Biochemist: The target is an AMP-binding protein from Xenorhabdus bovienii, possibly just one domain of it, and the binder is a nanobody.

Target: QASPLSARDRVLQFTAVAFDTAVSEIFPTLAAGATLILRPTHLHIPDTEFNAFLQEQRITVLDVPTAFWHLWVQELAAGRCSFSRYLRTVTV

Starting design: EVQLVESGGGQVETGGSLRLSCQASGSTFSDYWMAWFRQRPGKEREFVATIEPGSGSTTYGSSVKGRFTISRDNAKSTVYLQMNSLKPEDTAVYYCYALSSNDASWGQGTQVTVSS

Structure prediction before any mutation:
Amino acid sequence: QASPLSARDRVLQFTAVAFDTAVSEIFPTLAAGATLILRPTHLHIPDTEFNAFLQEQRITVLDVPTAFWHLWVQELAAGRCSFSRYLRTVTV
Amino acid sequence: EVQLVESGGGQVETGGSLRLSCQASGSTFSDYWMAWFRQRPGKEREFVATIEPGSGSTTYGSSVKGRFTISRDNAKSTVYLQMNSLKPEDTAVYYCYALSSNDASWGQGTQVTVSS
Repeated sequence: QASPLSARDRVLQFTAVAFDTAVSEIFPTLAAGATLILRPTHLHIPDTEFNAFLQEQRITVLDVPTAFWHLWVQELAAGRCSFSRYLRTVTV
Repeated sequence: EVQLVESGGGQVETGGSLRLSCQASGSTFSDYWMAWFRQRPGKEREFVATIEPGSGSTTYGSSVKGRFTISRDNAKSTVYLQMNSLKPEDTAVYYCYALSSNDASWGQGTQVTVSS
């Protein structure tokens, strides 16, 4: 289990809404009293706009597909984005 | 939750070397992506290196590629960062980060200071 959610968390709903997403992301977020942030559909790659969104919304928690993580690492490695200081938990 | 403790930081002259260690506890280390980030004063955390679970495939930030080497020893639940040819701009707090499908955690950080 990731670090427990708290009311101070701002959780990004990353995947399209599906049955298992409701169980794994939405319910724990609501149960902890945290804020659920829906991902705009156009922010589907880890580019500059996506990373700016994470900072603007002060996202603290998100779970991303492994393929997305690989792309994100490439952007970070190239120096094209920074890892937001608000992020405490990113899981794959 | 996985717990991480960094060590090996310190002060070193330009051109010198240091080896950072990050020991994990509290879960199955071999399942984790392990990464190093650093934070220079007044800056956001910068990606340094990552090493995949299983394959051991590595990726490096452009500012450190060729100078730093990440490695892991699953038997000791430890990830390492060998830092060679250090420069003053490498001065930062270095953080270990671990993530899997179930868990993610940061270490407390270890200070590296490179004097000119």

How does it sit?

Structural biologist: Every structure and outcome here is computed, and nothing is measured. Numbering runs sequentially along each chain. The binder's F47, T50 and T59 cover target V73, and its W33 lies against W69 and H70 in the same helix. Framework F37 and W106 meet target F83, while E44 forms a salt bridge with target R85. In CDR3, Y97, L99 and S100 follow the target's V90 to V92.

Biochemist: Suppose the binder acquires E to T at position 52 and D to S at 103. Which way does predicted binding move?

Structural biologist: Sharply downward. Originally E52 grazes target H70 and D103 rests on target Q1. Both mutations remove a negative charge, but without a reliable pose I can't blame either. The starting design remains the reference, our best so far.

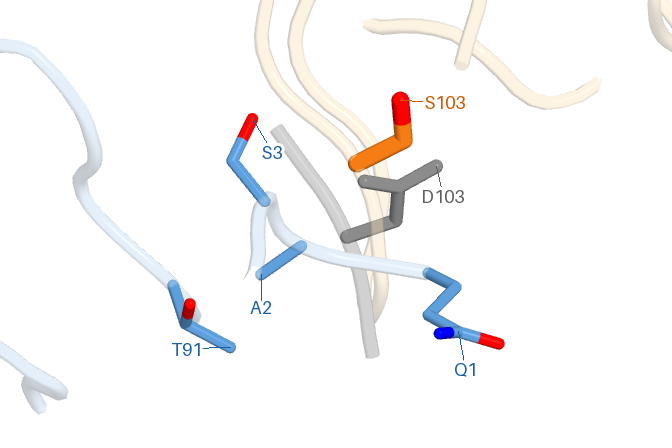
D to S at 103 near target Q1, A2, S3 and T91, with the old side chain gray, the new orange and target residues blue. Only one of the repeated predictions is pictured each time, with dashes for its possible hydrogen bonds; the description keeps to bonds found in a majority of the models.

Biochemist: Is S to A at 101 predicted to be stronger or weaker?

Structural biologist: Much weaker, with no dependable pose. S101 only brushes target T91 and V92, so contacts explain little. Its hydroxyl may support the loop's shape.

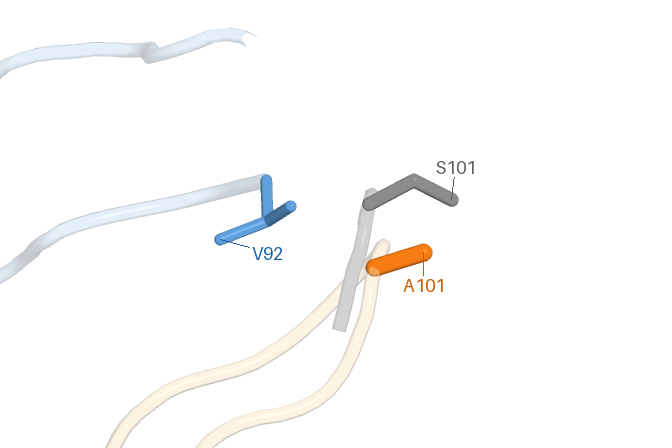
S to A at 101 beside target V92.

Biochemist: Is A to T at 104 expected to bind worse?

Structural biologist: Yes, far worse. A104 lightly touches target S3 and T89 to V90 and T91. The candidate has no convincing placement; perhaps a branched side chain fits poorly so near that strand.

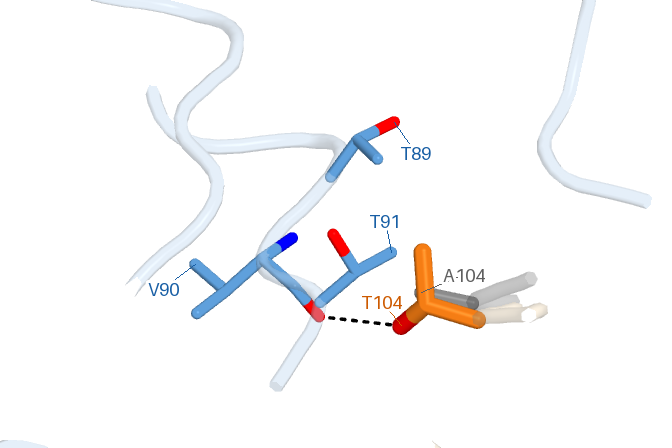
A to T at 104 with target T89, V90 and T91.

Biochemist: What if we combine L to V at 99 with S to T at 101?

Structural biologist: Predicted binding falls. L99 packs against target W69, V90, T91 and V92, and the shorter valine misses V90. T101 gains packing and a backbone hydrogen bond with V92, but binder R45 loses its backbone bond to target F83, and W106 leaves target R88. The shortening is a plausible cause, though it isn't isolated.

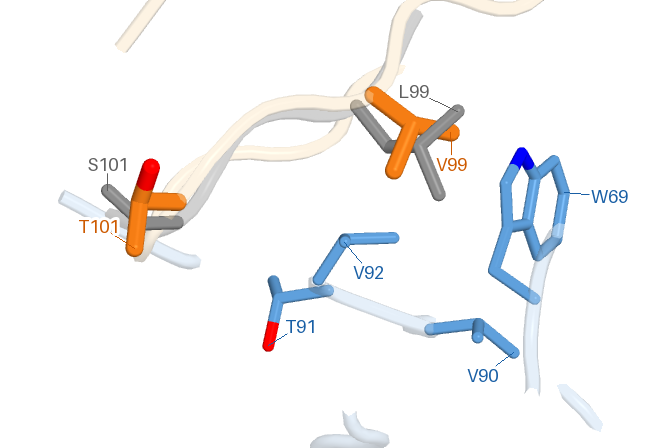
L to V at 99 and S to T at 101 with target W69 and V90 to V92.

Biochemist: L to W at 99 with D to Y at 103: stronger or weaker?

Structural biologist: Much weaker in the prediction, and no pose is trustworthy. Large rings may crowd leucine's site by target W69, aspartate's by target Q1, or both.

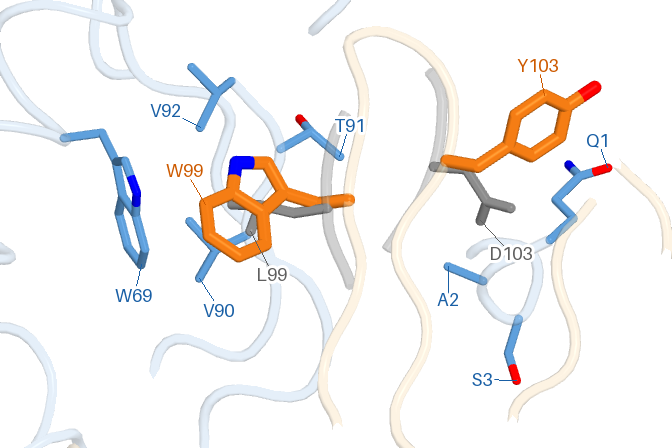
L to W at 99 and D to Y at 103 with target Q1 to S3, W69 and V90 to V92.

Biochemist: Does S to D at 100 hurt?

Structural biologist: Yes, predicted binding is worse, and the placement becomes uncertain. S100 hydrogen-bonds to target V92, backbone to backbone. Aspartate could in principle do that too, so its size or charge may disturb the loop.

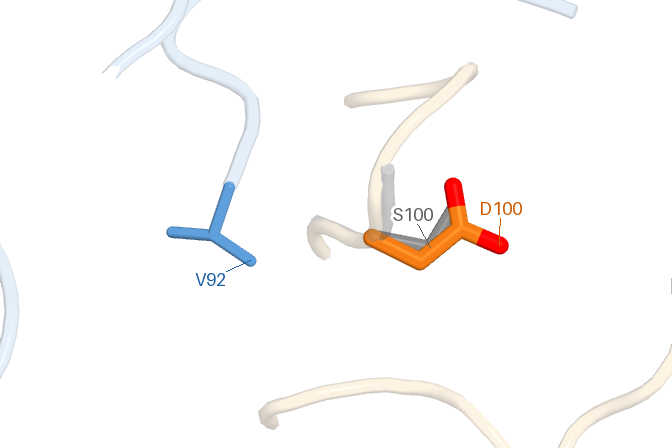
S to D at 100 beside target V92.

Biochemist: Where would L to F at 99 and S to L at 101 take us?

Structural biologist: Far downward, by prediction, with no credible pose. Both add bulk near target T91 and V92, where L99 already packs and S101 just grazes. Greasier side chains may still be the wrong shape.

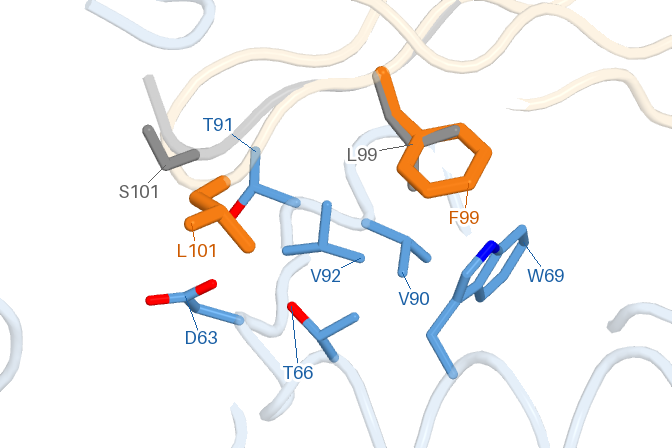
L to F at 99 and S to L at 101, overlaid on the earlier pose, near target W69 and V90 to V92.

Biochemist: How does L to A at 99 with A to R at 104 compare?

Structural biologist: It is predicted to be much weaker and can't be placed reliably. Alanine gives up most of the side chain that meets target W69, while arginine brings length and charge near target T89. Either could be responsible.

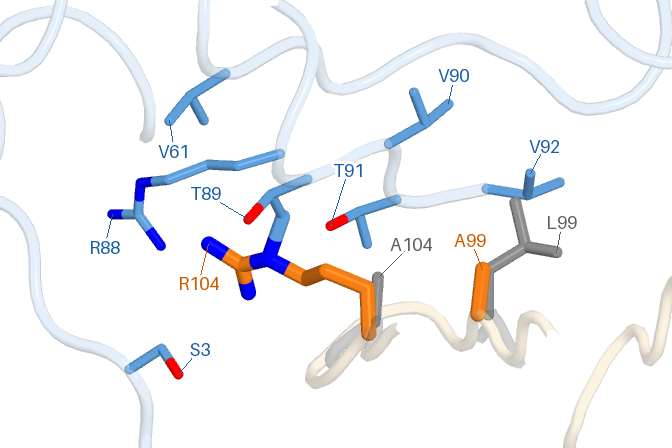
L to A at 99 and A to R at 104 near target R88 to V92.

Biochemist: Is S to T at 101 with D to A at 103 going to bind worse?

Structural biologist: No, about equally in the prediction. T101 keeps a hydroxyl and packs on target V92, while A103 leaves target Q1 and skims T91. A small gain may offset a small loss, or neither may matter. The reference stays.

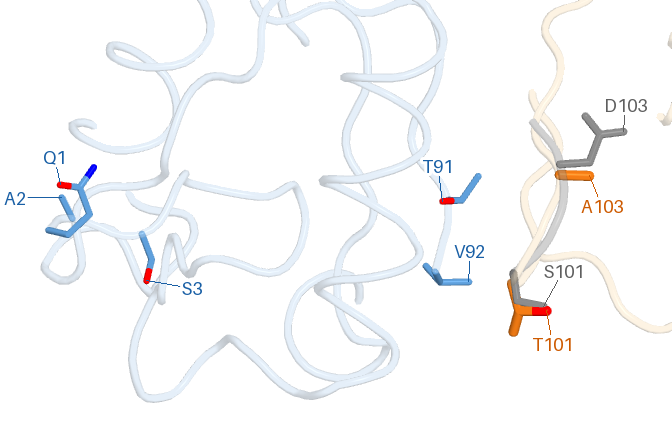
S to T at 101 and D to A at 103 with target Q1 to S3, T91 and V92.

Biochemist: And if the reference acquires W to Y at 33, in CDR1?

Structural biologist: Predicted binding rises. Tyrosine keeps tryptophan's packing on target W69 and H70, reaches V92 and hydrogen-bonds to H70. Binder R45 gains hydrogen bonds to the backbone of target S84 and L87, though W106 loses its packing on R88. A smaller polar ring seems to suit this helix. This becomes the reference.

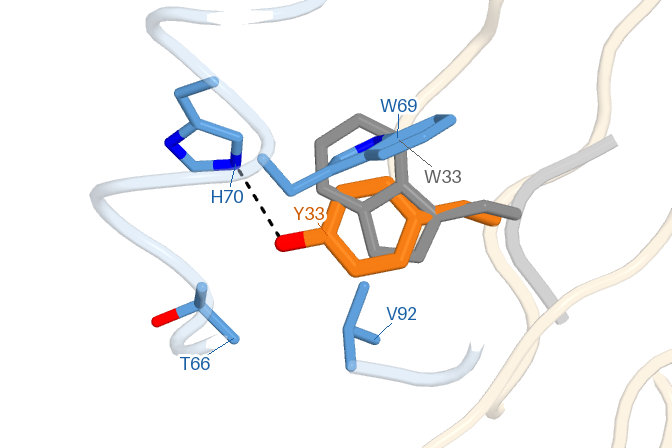
W to Y at 33 with target T66, W69, H70 and V92.

Biochemist: Is S to V at 100 stronger or weaker than that?

Structural biologist: Much weaker, as modelled. The backbone bond to target V92 gives way to a glancing touch. Taken with the aspartate result, this suggests that serine's small side chain helps the backbones pair.

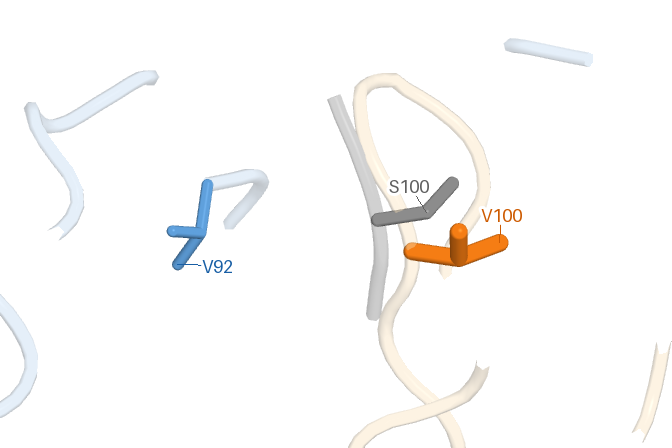
S to V at 100 beside target V92.

Biochemist: Does L to W at 99 with A to P at 104 do worse?

Structural biologist: Yes, far worse by prediction, without a reliable pose. Tryptophan may overfill leucine's place by target W69, and proline constrains the backbone where alanine skirts target T89 to T91. Their effects can't be separated.

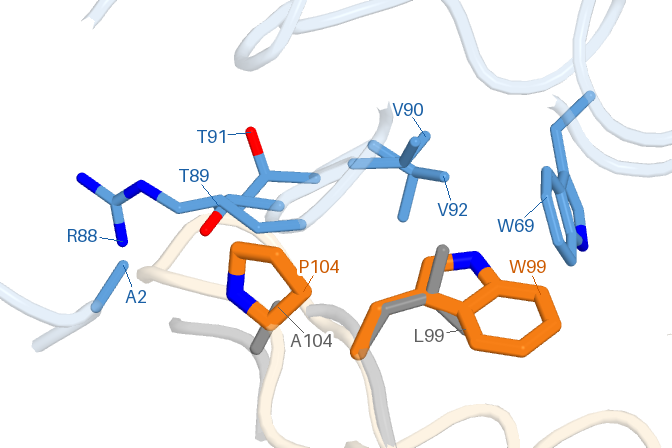
L to W at 99 and A to P at 104, overlaid on the earlier pose, near target W69 and R88 to V92.

Biochemist: Suppose we make Y to H at 33 and S to T at 101. Which direction?

Structural biologist: Upward, most likely, in predicted binding. Histidine keeps the packing on target W69 but gives up tyrosine's contacts with H70 and V92, and binder E52 now packs on H70. T101, like serine, only brushes V92. The smaller ring may make room for E52, but neither mutation earns the credit alone. Both enter the reference.

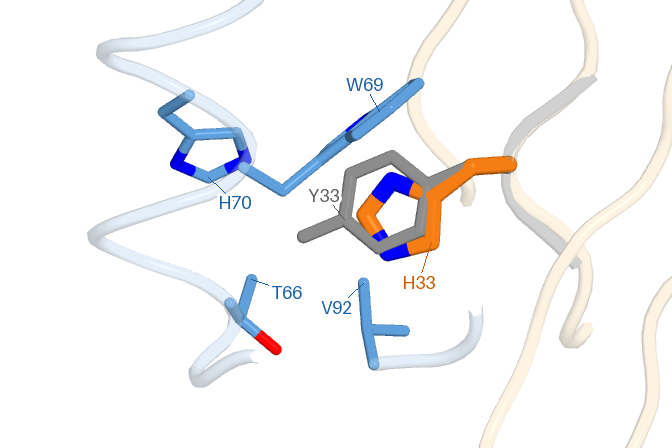
Y to H at 33 with target T66, W69, H70 and V92.

Biochemist: L to R at 99 with A to S at 104: stronger or weaker?

Structural biologist: Predicted to be much weaker, with no secure placement. Arginine brings charge to leucine's largely nonpolar site by target W69 and V90, which looks costly, although serine near target T89 may contribute.

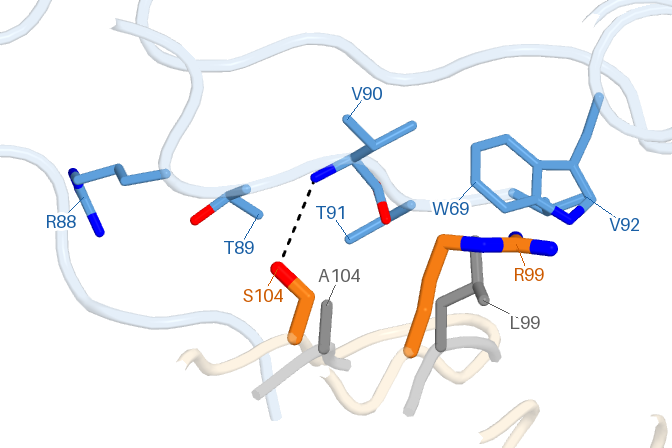
L to R at 99 and A to S at 104 with target W69 and R88 to V92.

Biochemist: Is L to V at 99 with S to N at 100 expected to be worse?

Structural biologist: Yes, by a wide margin. N100 keeps the backbone bond to target V92, and T101 gains packing there, but V99 loses target W69 and V90. Binder E1 also loses its hydrogen bond to target S3, and R45 its bonds to S84 and L87. The pair seems to loosen the wider interface.

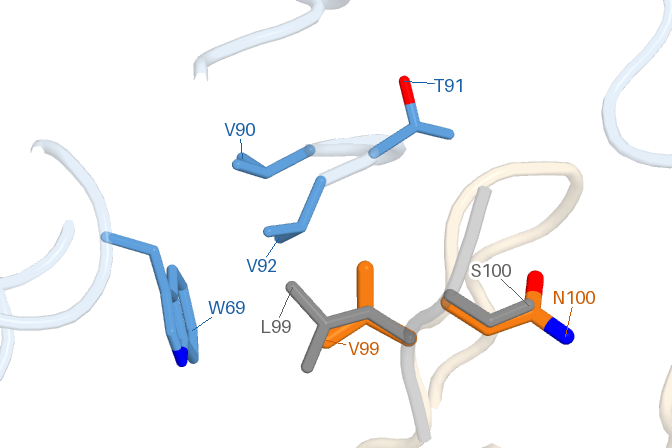
L to V at 99 and S to N at 100 with target W69 and V90 to V92.

Biochemist: What happens with N to L at 102 and A to P at 104?

Structural biologist: Predicted binding drops steeply. N102's backbone bond to target A2 disappears, leaving leucine with only faint contacts. P104 packs on target T89, and binder H33 and Y97 gain contacts, but E1 loses target S3, and E44 loses its packing and backbone hydrogen bond with R85. The new contacts apparently don't compensate.

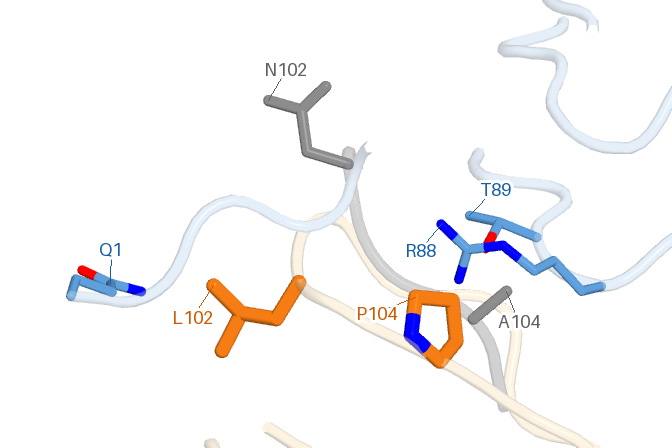
N to L at 102 and A to P at 104 near target Q1, R88 and T89, with the old binder overlaid on the new pose.

Biochemist: Is Y to D at 97 stronger or weaker?

Structural biologist: Much weaker in the prediction. Y97 hydrogen-bonds to the backbone of target V90, whereas aspartate, probably too short, holds no lasting contact. Binder H33 picks up target V92, but E44 loses its hold on R85, salt bridge included.

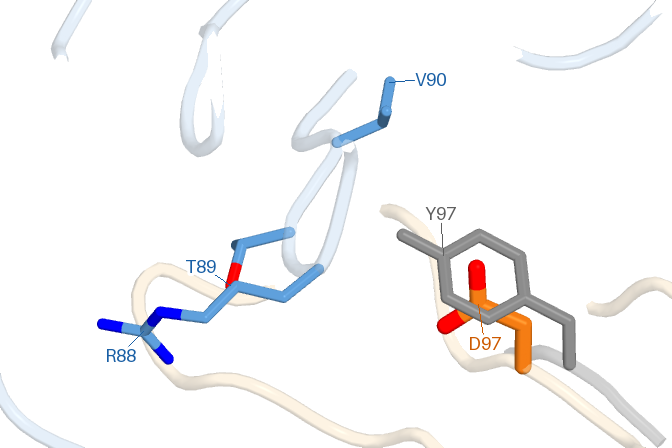
Y to D at 97 with target R88, T89 and V90.

Biochemist: Which design comes out best overall?

Structural biologist: The one carrying W to H at 33 and S to T at 101. It is predicted to bind far better than the start, with moderate confidence in its interface.

Final design: EVQLVESGGGQVETGGSLRLSCQASGSTFSDYHMAWFRQRPGKEREFVATIEPGSGSTTYGSSVKGRFTISRDNAKSTVYLQMNSLKPEDTAVYYCYALSTNDASWGQGTQVTVSS

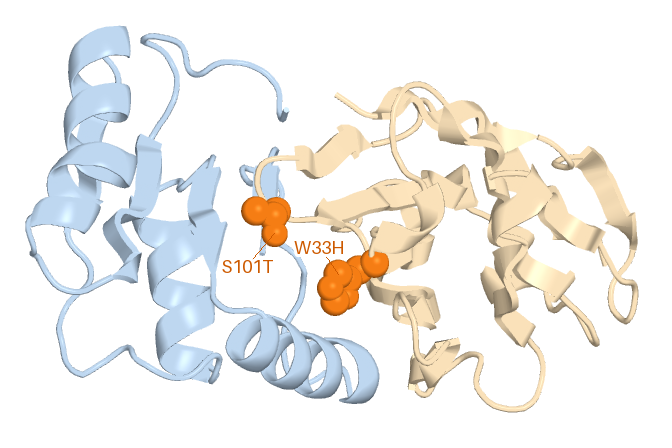
The final complex, target pale blue and binder pale orange, with side chains that differ from the start as orange spheres.

Biochemist: So what does this target want from a binder?

Structural biologist: The predictions favor a modest polar ring at binder position 33 against target W69, with E52 hydrogen-bonding to H70. Binder F47, T50 and T59 cover target V73, F37, R45 and W106 surround F83, and E44 pairs with R85, though none of those supporting positions is varied here.

Along the target's V90 to V92, they favor tyrosine's reach at 97, leucine at 99, serine at 100, a small hydroxyl-bearing residue at 101 and alanine at 104. Leucine's case is less direct, because every replacement comes with another mutation. Avoid bulky or charged substitutions at 99 to 101 and 104, and preserve the backbone bonds to target V92 and A2.